# Side-chain replacements in a nanobody against ribosomal protein bS6

Target, bacterial small ribosomal subunit protein bS6: MAENGRHEYELVYILHPDMDEEGILALNERLGQIVQEQQGEVTTTELWGRRTLAYPIQKHFEGHYVLHRFLLPPEATGEIDRFLRLNENVLRHLMLRLDK

Starting nanobody: QVQLQESGGGLVQAGGSLRLSCAASGTDLQIMVSGWYRQAPGKERELVASILTARSTKYADSVKGRFTISRDNAKNTVYLQMNSLKPEDTAVYYCAVKGDLESISTNRFDYWGQGTQVTVSS

Structure prediction before any mutation:
Amino acid sequence: MAENGRHEYELVYILHPDMDEEGILALNERLGQIVQEQQGEVTTTELWGRRTLAYPIQKHFEGHYVLHRFLLPPEATGEIDRFLRLNENVLRHLMLRLDK
Amino acid sequence: QVQLQESGGGLVQAGGSLRLSCAASGTDLQIMVSGWYRQAPGKERELVASILTARSTKYADSVKGRFTISRDNAKNTVYLQMNSLKPEDTAVYYCAVKGDLESISTNRFDYWGQGTQVTVSS
């Protein structure tokens, strides 16, 4: 059952290997602000660390993996997607709506 | 080098249960999409279930509610719990993994196991 017109989402993304900890944390914070501005709430953040990719993305063989879960109105998912697609340091992302 | 080893197949009566296991080496399943496919004789291979995280899974309509995919990251192993088995579940079951994040429901996987036979008798 959706909570107040919000669904739960899980987002995994891979960041450029050259980002330092400060840059990663700043990006996480900005994404949380966007979620909040869109009437959502980040419920989970997990930093999986720097990992070797199964195959290169944009000529990079490593990347920093981050997982978020959040509540968000479904009409706002486009804003989250746009933020990630426009950020040069985001190599790949996948946002999935969690089953009930 | 990625290697996948399935186990747990066999013969079971309709209504019974089996648990398939797929142990991986040469890669970290936490950052992979893992899936189970099956292929019955004369049929195309079909996705049965896939998993990105414990909260992000996908199932074929024909198995939803009966099968559960899960992963133990510490053992680097993905499982398929199959309950309420039916004769139409008879197939060779394949474990597969991929590293891209394009979709958890795609048929394009990078690495495959050798398969394990599941036979459900009436």

The site lay mainly on the target's strands, where nonpolar Val12, Ile14, Trp48 and Leu96 sat among charged Glu8, Glu10, Arg51 and Arg92. The nanobody's CDR1 met the region around Arg51, CDR2 met the two glutamates, and CDR3 reached Val12, Ile14, Leu96 and the loop residue Tyr55.

All structures and outcomes here come from computation, and no affinity was measured. Residues are numbered sequentially along each chain rather than by an antibody scheme. Every replacement was in the nanobody, and each design was built on and compared with the best design so far.

## Contacts across the three CDRs

Glu102 to Arg with Ile104 to Arg, both in CDR3, gave a much poorer predicted binder. Glu102 had only grazed target Arg92 and Leu94, while Ile104 had rested on target Leu96. No reliable pose emerged, but added positive charge near Arg92 and the loss of a nonpolar contact were both plausible causes.

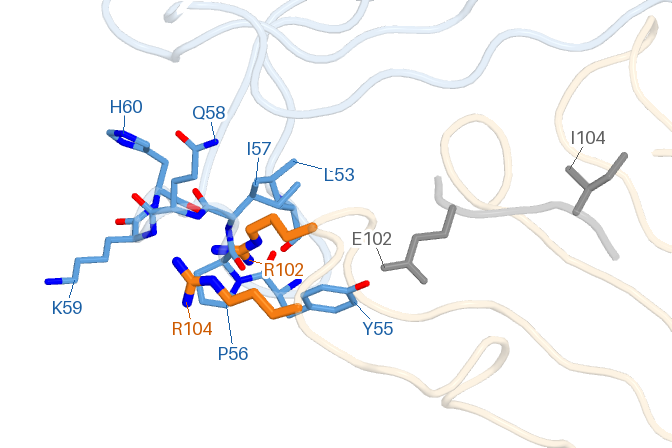
Glu102 to Arg and Ile104 to Arg, overlaid on the earlier pose near target Tyr55, Ile57 and Lys59, with old side chains gray, new ones orange and target residues blue. Throughout, dashed lines are the polar contacts of just the one model drawn; the text counts only contacts that most of the models share.

Gln30 to Ile in CDR1 with Arg55 to Val in CDR2 had a large negative predicted effect. Gln30 had lain against target Trp48 and hydrogen-bonded to Arg51, and Arg55 had formed a salt bridge with target Glu8. Neither new side chain could supply those polar bonds, and the complex could not be modelled with confidence.

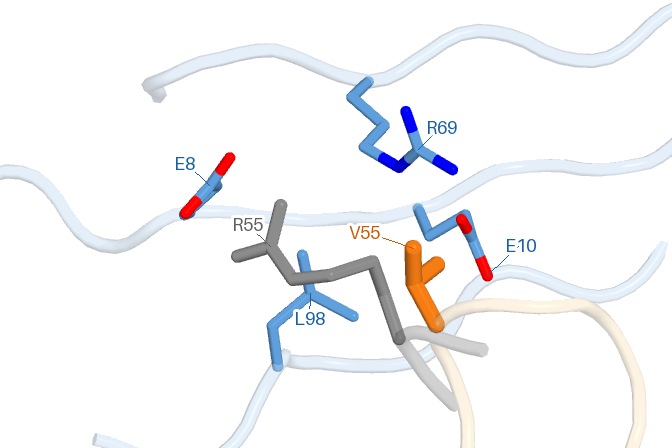
Arg55 to Val, overlaid on the earlier pose beside target Glu8, Glu10, Arg69 and Leu98.

Within CDR1, Asp28 to Tyr with Ile31 to Phe was expected to reduce affinity. Tyr28 made no steady contact in place of the salt bridge to target Arg51. Phe31 kept target Arg51 and Tyr65 and added Trp48, but Gln30 lost its contacts. The extra aromatic packing apparently did not repay the lost polar bonds.

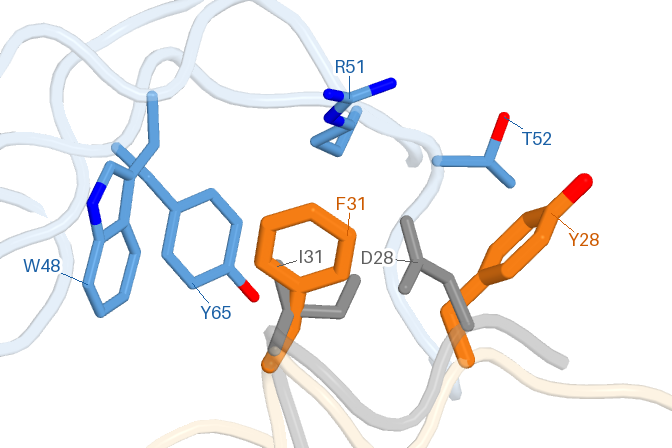
Asp28 to Tyr and Ile31 to Phe with target Trp48, Arg51, Thr52 and Tyr65.

The design pairing Gln30 to Val with Asp100 to Trp was a poorer predicted binder. Val30 touched target Trp48 and Arg51 without the hydrogen bond. In CDR3, Trp100 bonded to target Tyr55 through the backbone and reached Val12, Tyr65 and Leu94. However, Leu101 left target Val12 and Ile104 left Leu96, suggesting that the large ring displaced existing packing.

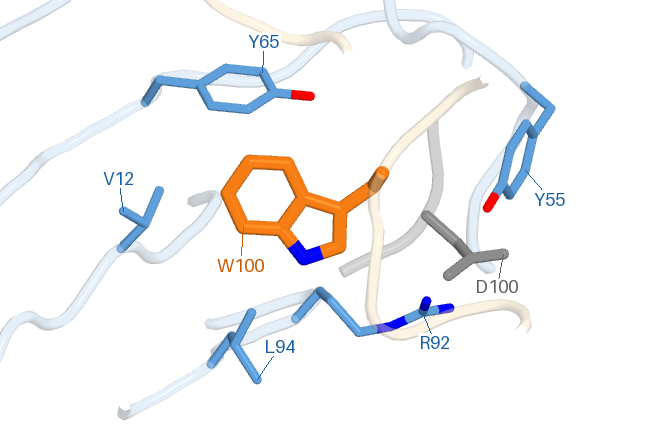
Asp100 to Trp with target Val12, Tyr55, Tyr65, Arg92 and Leu94.

Ser103 to Ala with Asn107 to Gly, both in CDR3, had a positive predicted effect. Neither position held a steady target contact before or after, so direct contacts did not explain the gain, although a change in the loop's preferred shape might have. Both replacements were carried forward.

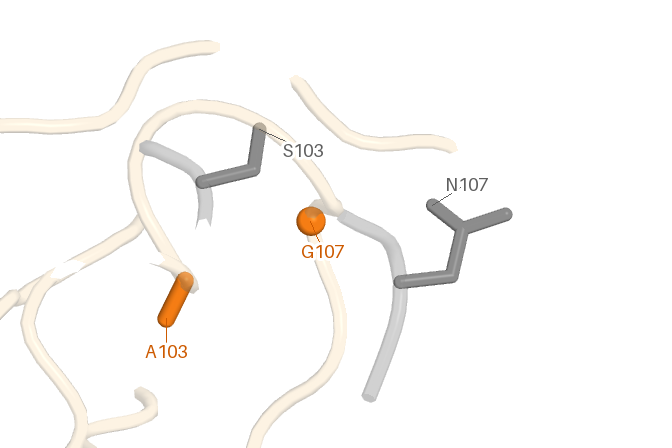
Ser103 to Ala and Asn107 to Gly, with the earlier nanobody overlaid on the new pose and no target residue near enough to draw.

## The target's Glu10 and neighbouring leucines

Ser56 to Gln in CDR2 with Asp100 to Tyr was expected to lower affinity. Gln56 lay against target Leu96 and Leu98 instead of hydrogen-bonding to Glu10. In the best design so far, Asp100 touched target Tyr55 and formed a salt bridge with Arg92; Tyr100 exchanged these for packing on Val12. Both positions thus traded a polar bond for nonpolar contact, a likely source of the decline.

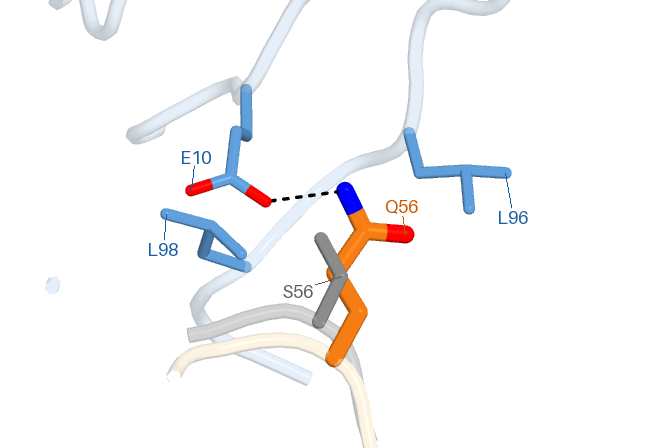
Ser56 to Gln with target Glu10, Leu96 and Leu98.

Thr53 to Asn in CDR2 with Asp100 to Trp produced a far poorer predicted binder. Thr53 had hydrogen-bonded to target Glu10 and fitted against Trp48, a dual role suited to its hydroxyl and methyl groups. Asparagine lacks that methyl, and tryptophan could not keep the salt bridge to target Arg92. No dependable pose was available to show what had failed.

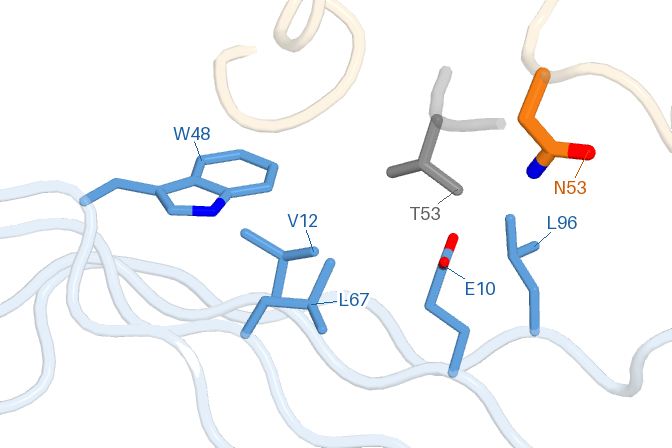
Thr53 to Asn with target Glu10, Val12, Trp48, Leu67 and Leu96.

In CDR3, Lys98 to Ser with Ile104 to Met was expected to enhance affinity. Position 98 had no steady target contact with either side chain. Met104 covered target Leu94 as well as Leu96, probably because its longer, flexible chain could span both, though a contribution from Ser98 could not be excluded. This became the best design so far.

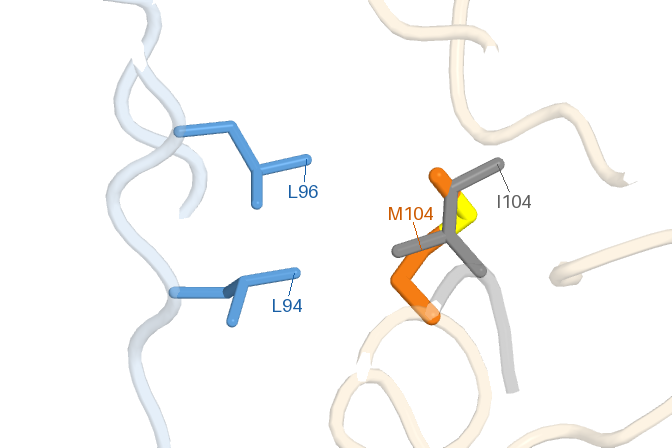
Ile104 to Met with target Leu94 and Leu96.

For Leu52 to Met with Ser56 to Trp, both in CDR2, the predicted effect was strongly negative. Met52 gave up the leucine's contact with target Val12. Trp56 spread over target Glu10, Leu94, Met95 and Leu96 but lost the hydrogen bond to Glu10. Leu101 also left target Val12 and Ile14, and Met104 left Leu94, consistent with the bulky ring crowding CDR3.

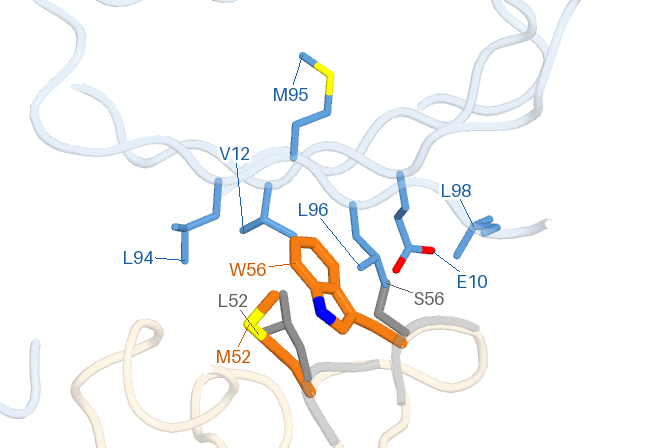
Leu52 to Met and Ser56 to Trp with target Glu10, Val12, Leu94 and Leu96.

## CDR3 against the target's Leu94 and Tyr55

Ser105 to Asp with Asp110 to Tyr left predicted binding essentially unchanged. Ser105 had brushed target Leu94, and Asp105 only brushed Leu94 and Leu96. Position 110, by then without a steady target contact, gained none as tyrosine. Neither replacement was kept.

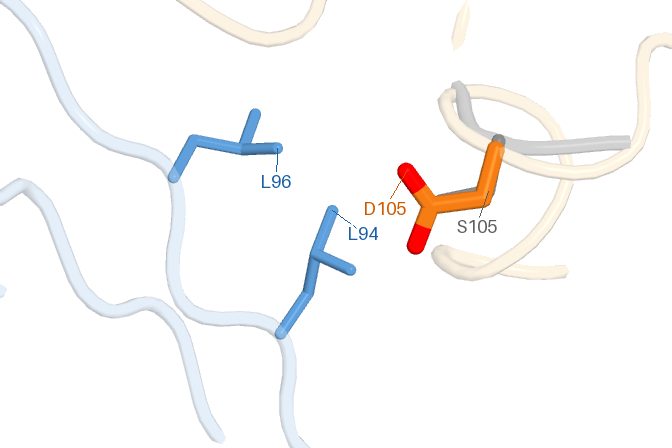
Ser105 to Asp with target Leu94 and Leu96.

At the same positions, Ser105 to Ile with Asp110 to Gly yielded a better predicted binder. Ile105 turned the glancing contact with target Leu94 into steady packing, as suits two nonpolar side chains. Gly110 made no steady contact, and Asp100 lost a hydrogen bond to target Tyr55. The new packing was the likeliest benefit, although it was not tested alone. Both replacements were retained.

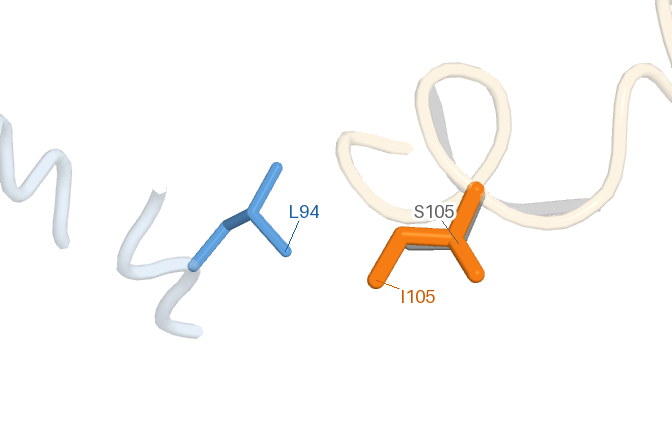
Ser105 to Ile with target Leu94.

Leu101 to Asp with Ile105 to Met was expected to reduce affinity sharply. Leu101 had nestled against target Val12, Ile14, His93 and Leu94, and Ile105 against Leu94. The new pose was too uncertain to interpret, but burying a carboxylate in this largely nonpolar patch would probably be costly.

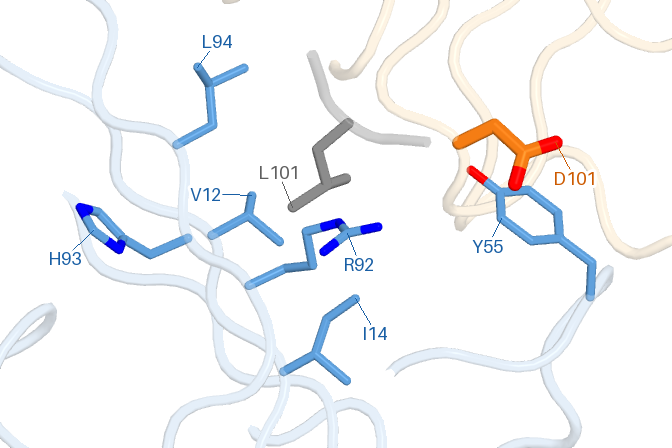
Leu101 to Asp, overlaid on the earlier pose beside target Val12, Ile14, His93 and Leu94.

The predicted effect of Gly99 to Arg with Asp100 to Thr was large and negative. Gly99 had only skimmed target Ala54 and Tyr55. The pair removed the acidic partner of target Arg92 and added a bulky positive side chain next to that position. Either change might explain why no trustworthy pose was found.

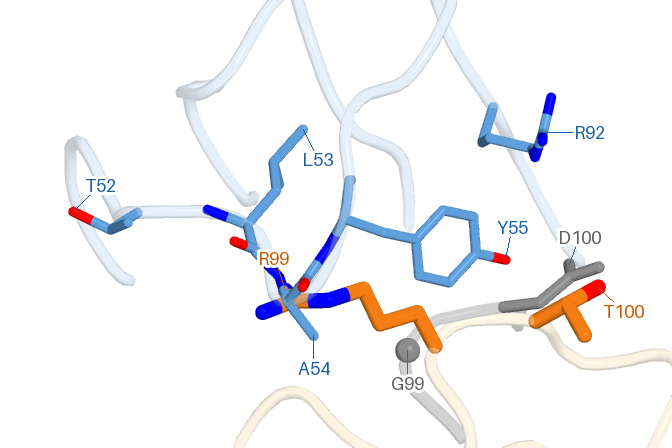
Gly99 to Arg and Asp100 to Thr, overlaid on the earlier pose beside target Ala54, Tyr55 and Arg92.

## The target's Glu8, Val12 and Arg51

Arg55 to Val with Gly99 to Ile made a much poorer predicted binder. Val55 still touched target Arg69 and Leu98 and avoided the like-charge pairing with Arg69, but lost the salt bridge to Glu8. Ile99 gained contacts with target Leu53, Tyr55 and Ile57, including a backbone hydrogen bond to Tyr55, while nanobody Met32 left target Ala54. Losing the salt bridge or the glycine's flexibility may have outweighed these gains.

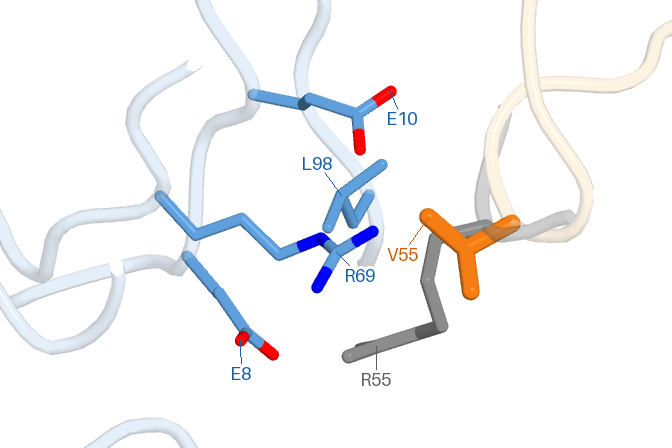
Arg55 to Val with target Glu8, Glu10, Arg69 and Leu98.

A large fall in affinity was expected from Leu52 to Phe with Ile105 to Ser. Leu52 was by then only lightly touching the target, whereas Phe52 pressed against target Val12 and Trp48. Ser105 gave up the packing on target Leu94, and Leu101 lost Ile14 and His93. The ring may have disturbed the seating of CDR3, compounding the loss of the isoleucine.

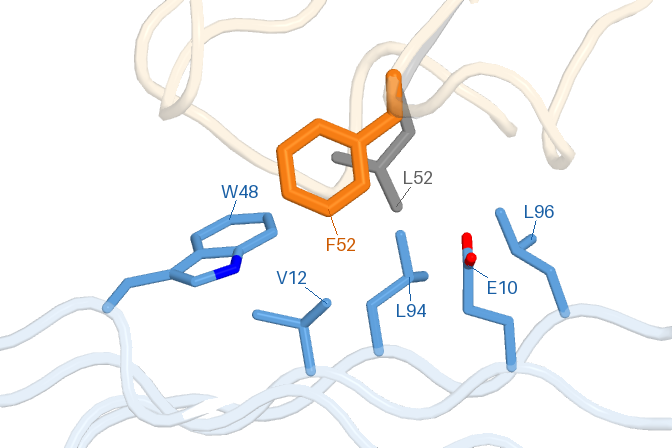
Leu52 to Phe with target Val12, Trp48, Leu94 and Leu96.

Asp28 to Ser with Ile31 to Leu had a strongly negative predicted effect. Leu31 preserved the packing on target Arg51 and Tyr65, but Ser28 lost the salt bridge to Arg51. Gln30 also lost its hydrogen bond to that arginine and its contact with target Trp48. As with Tyr28, removing the charge may have loosened the CDR1 network.

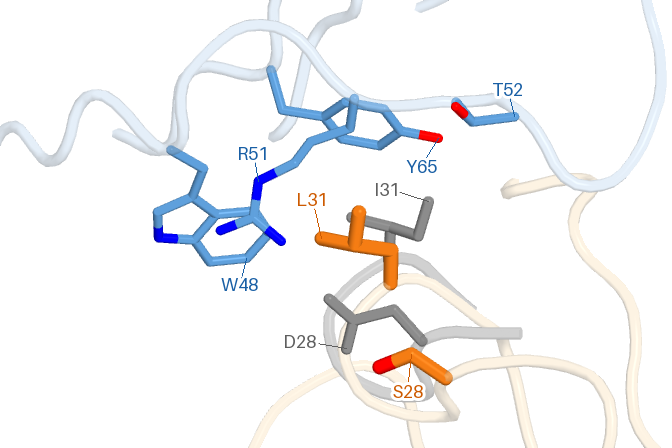
Asp28 to Ser and Ile31 to Leu with target Trp48, Arg51, Thr52 and Tyr65.

## The resulting interface

The best design overall carried Lys98 to Ser, Ser103 to Ala, Ile104 to Met, Ser105 to Ile, Asn107 to Gly and Asp110 to Gly, all in CDR3. It was a far better predicted binder than the starting nanobody, with a confidently modelled interface.

Final nanobody: QVQLQESGGGLVQAGGSLRLSCAASGTDLQIMVSGWYRQAPGKERELVASILTARSTKYADSVKGRFTISRDNAKNTVYLQMNSLKPEDTAVYYCAVSGDLEAMITGRFGYWGQGTQVTVSS

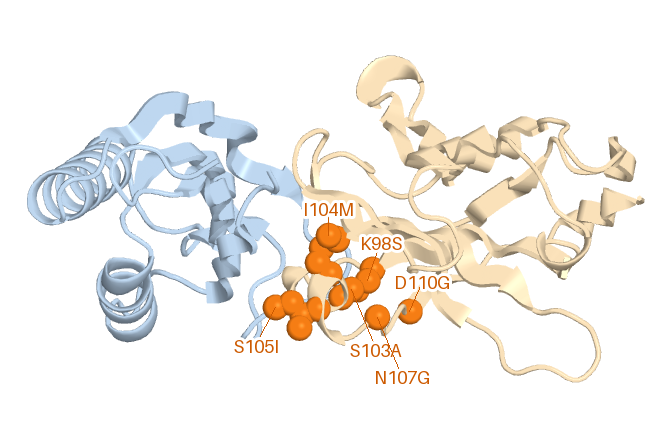
The final complex, with the target pale blue, the nanobody pale orange and side chains that differ from the start as orange spheres.

Because replacements came in pairs, the preferences of single positions remain inferences. The predictions favored nonpolar CDR3 side chains on the target's strands: Leu101 on Val12, Ile14, His93 and Leu94, Met104 across Leu94 and Leu96, and Ile105 on Leu94. In CDR1, Ile31 added packing on target Arg51 and Tyr65, and Met32 on Ala54.

They also favored keeping partners for the target's charged residues: acidic Asp28 and hydrogen-bonding Gln30 for Arg51, basic Arg55 for Glu8, the small hydroxyl-bearing Thr53 and Ser56 for Glu10, and acidic Asp100 for Arg92. Small side chains were accommodated at nanobody positions 98, 103, 107 and 110, which lacked steady contacts. The predictions disfavored designs with charge at 101 or 104, bulk at 99, or aromatic rings at 31, 52, 56 or 100, where new packing came with the loss of established contacts.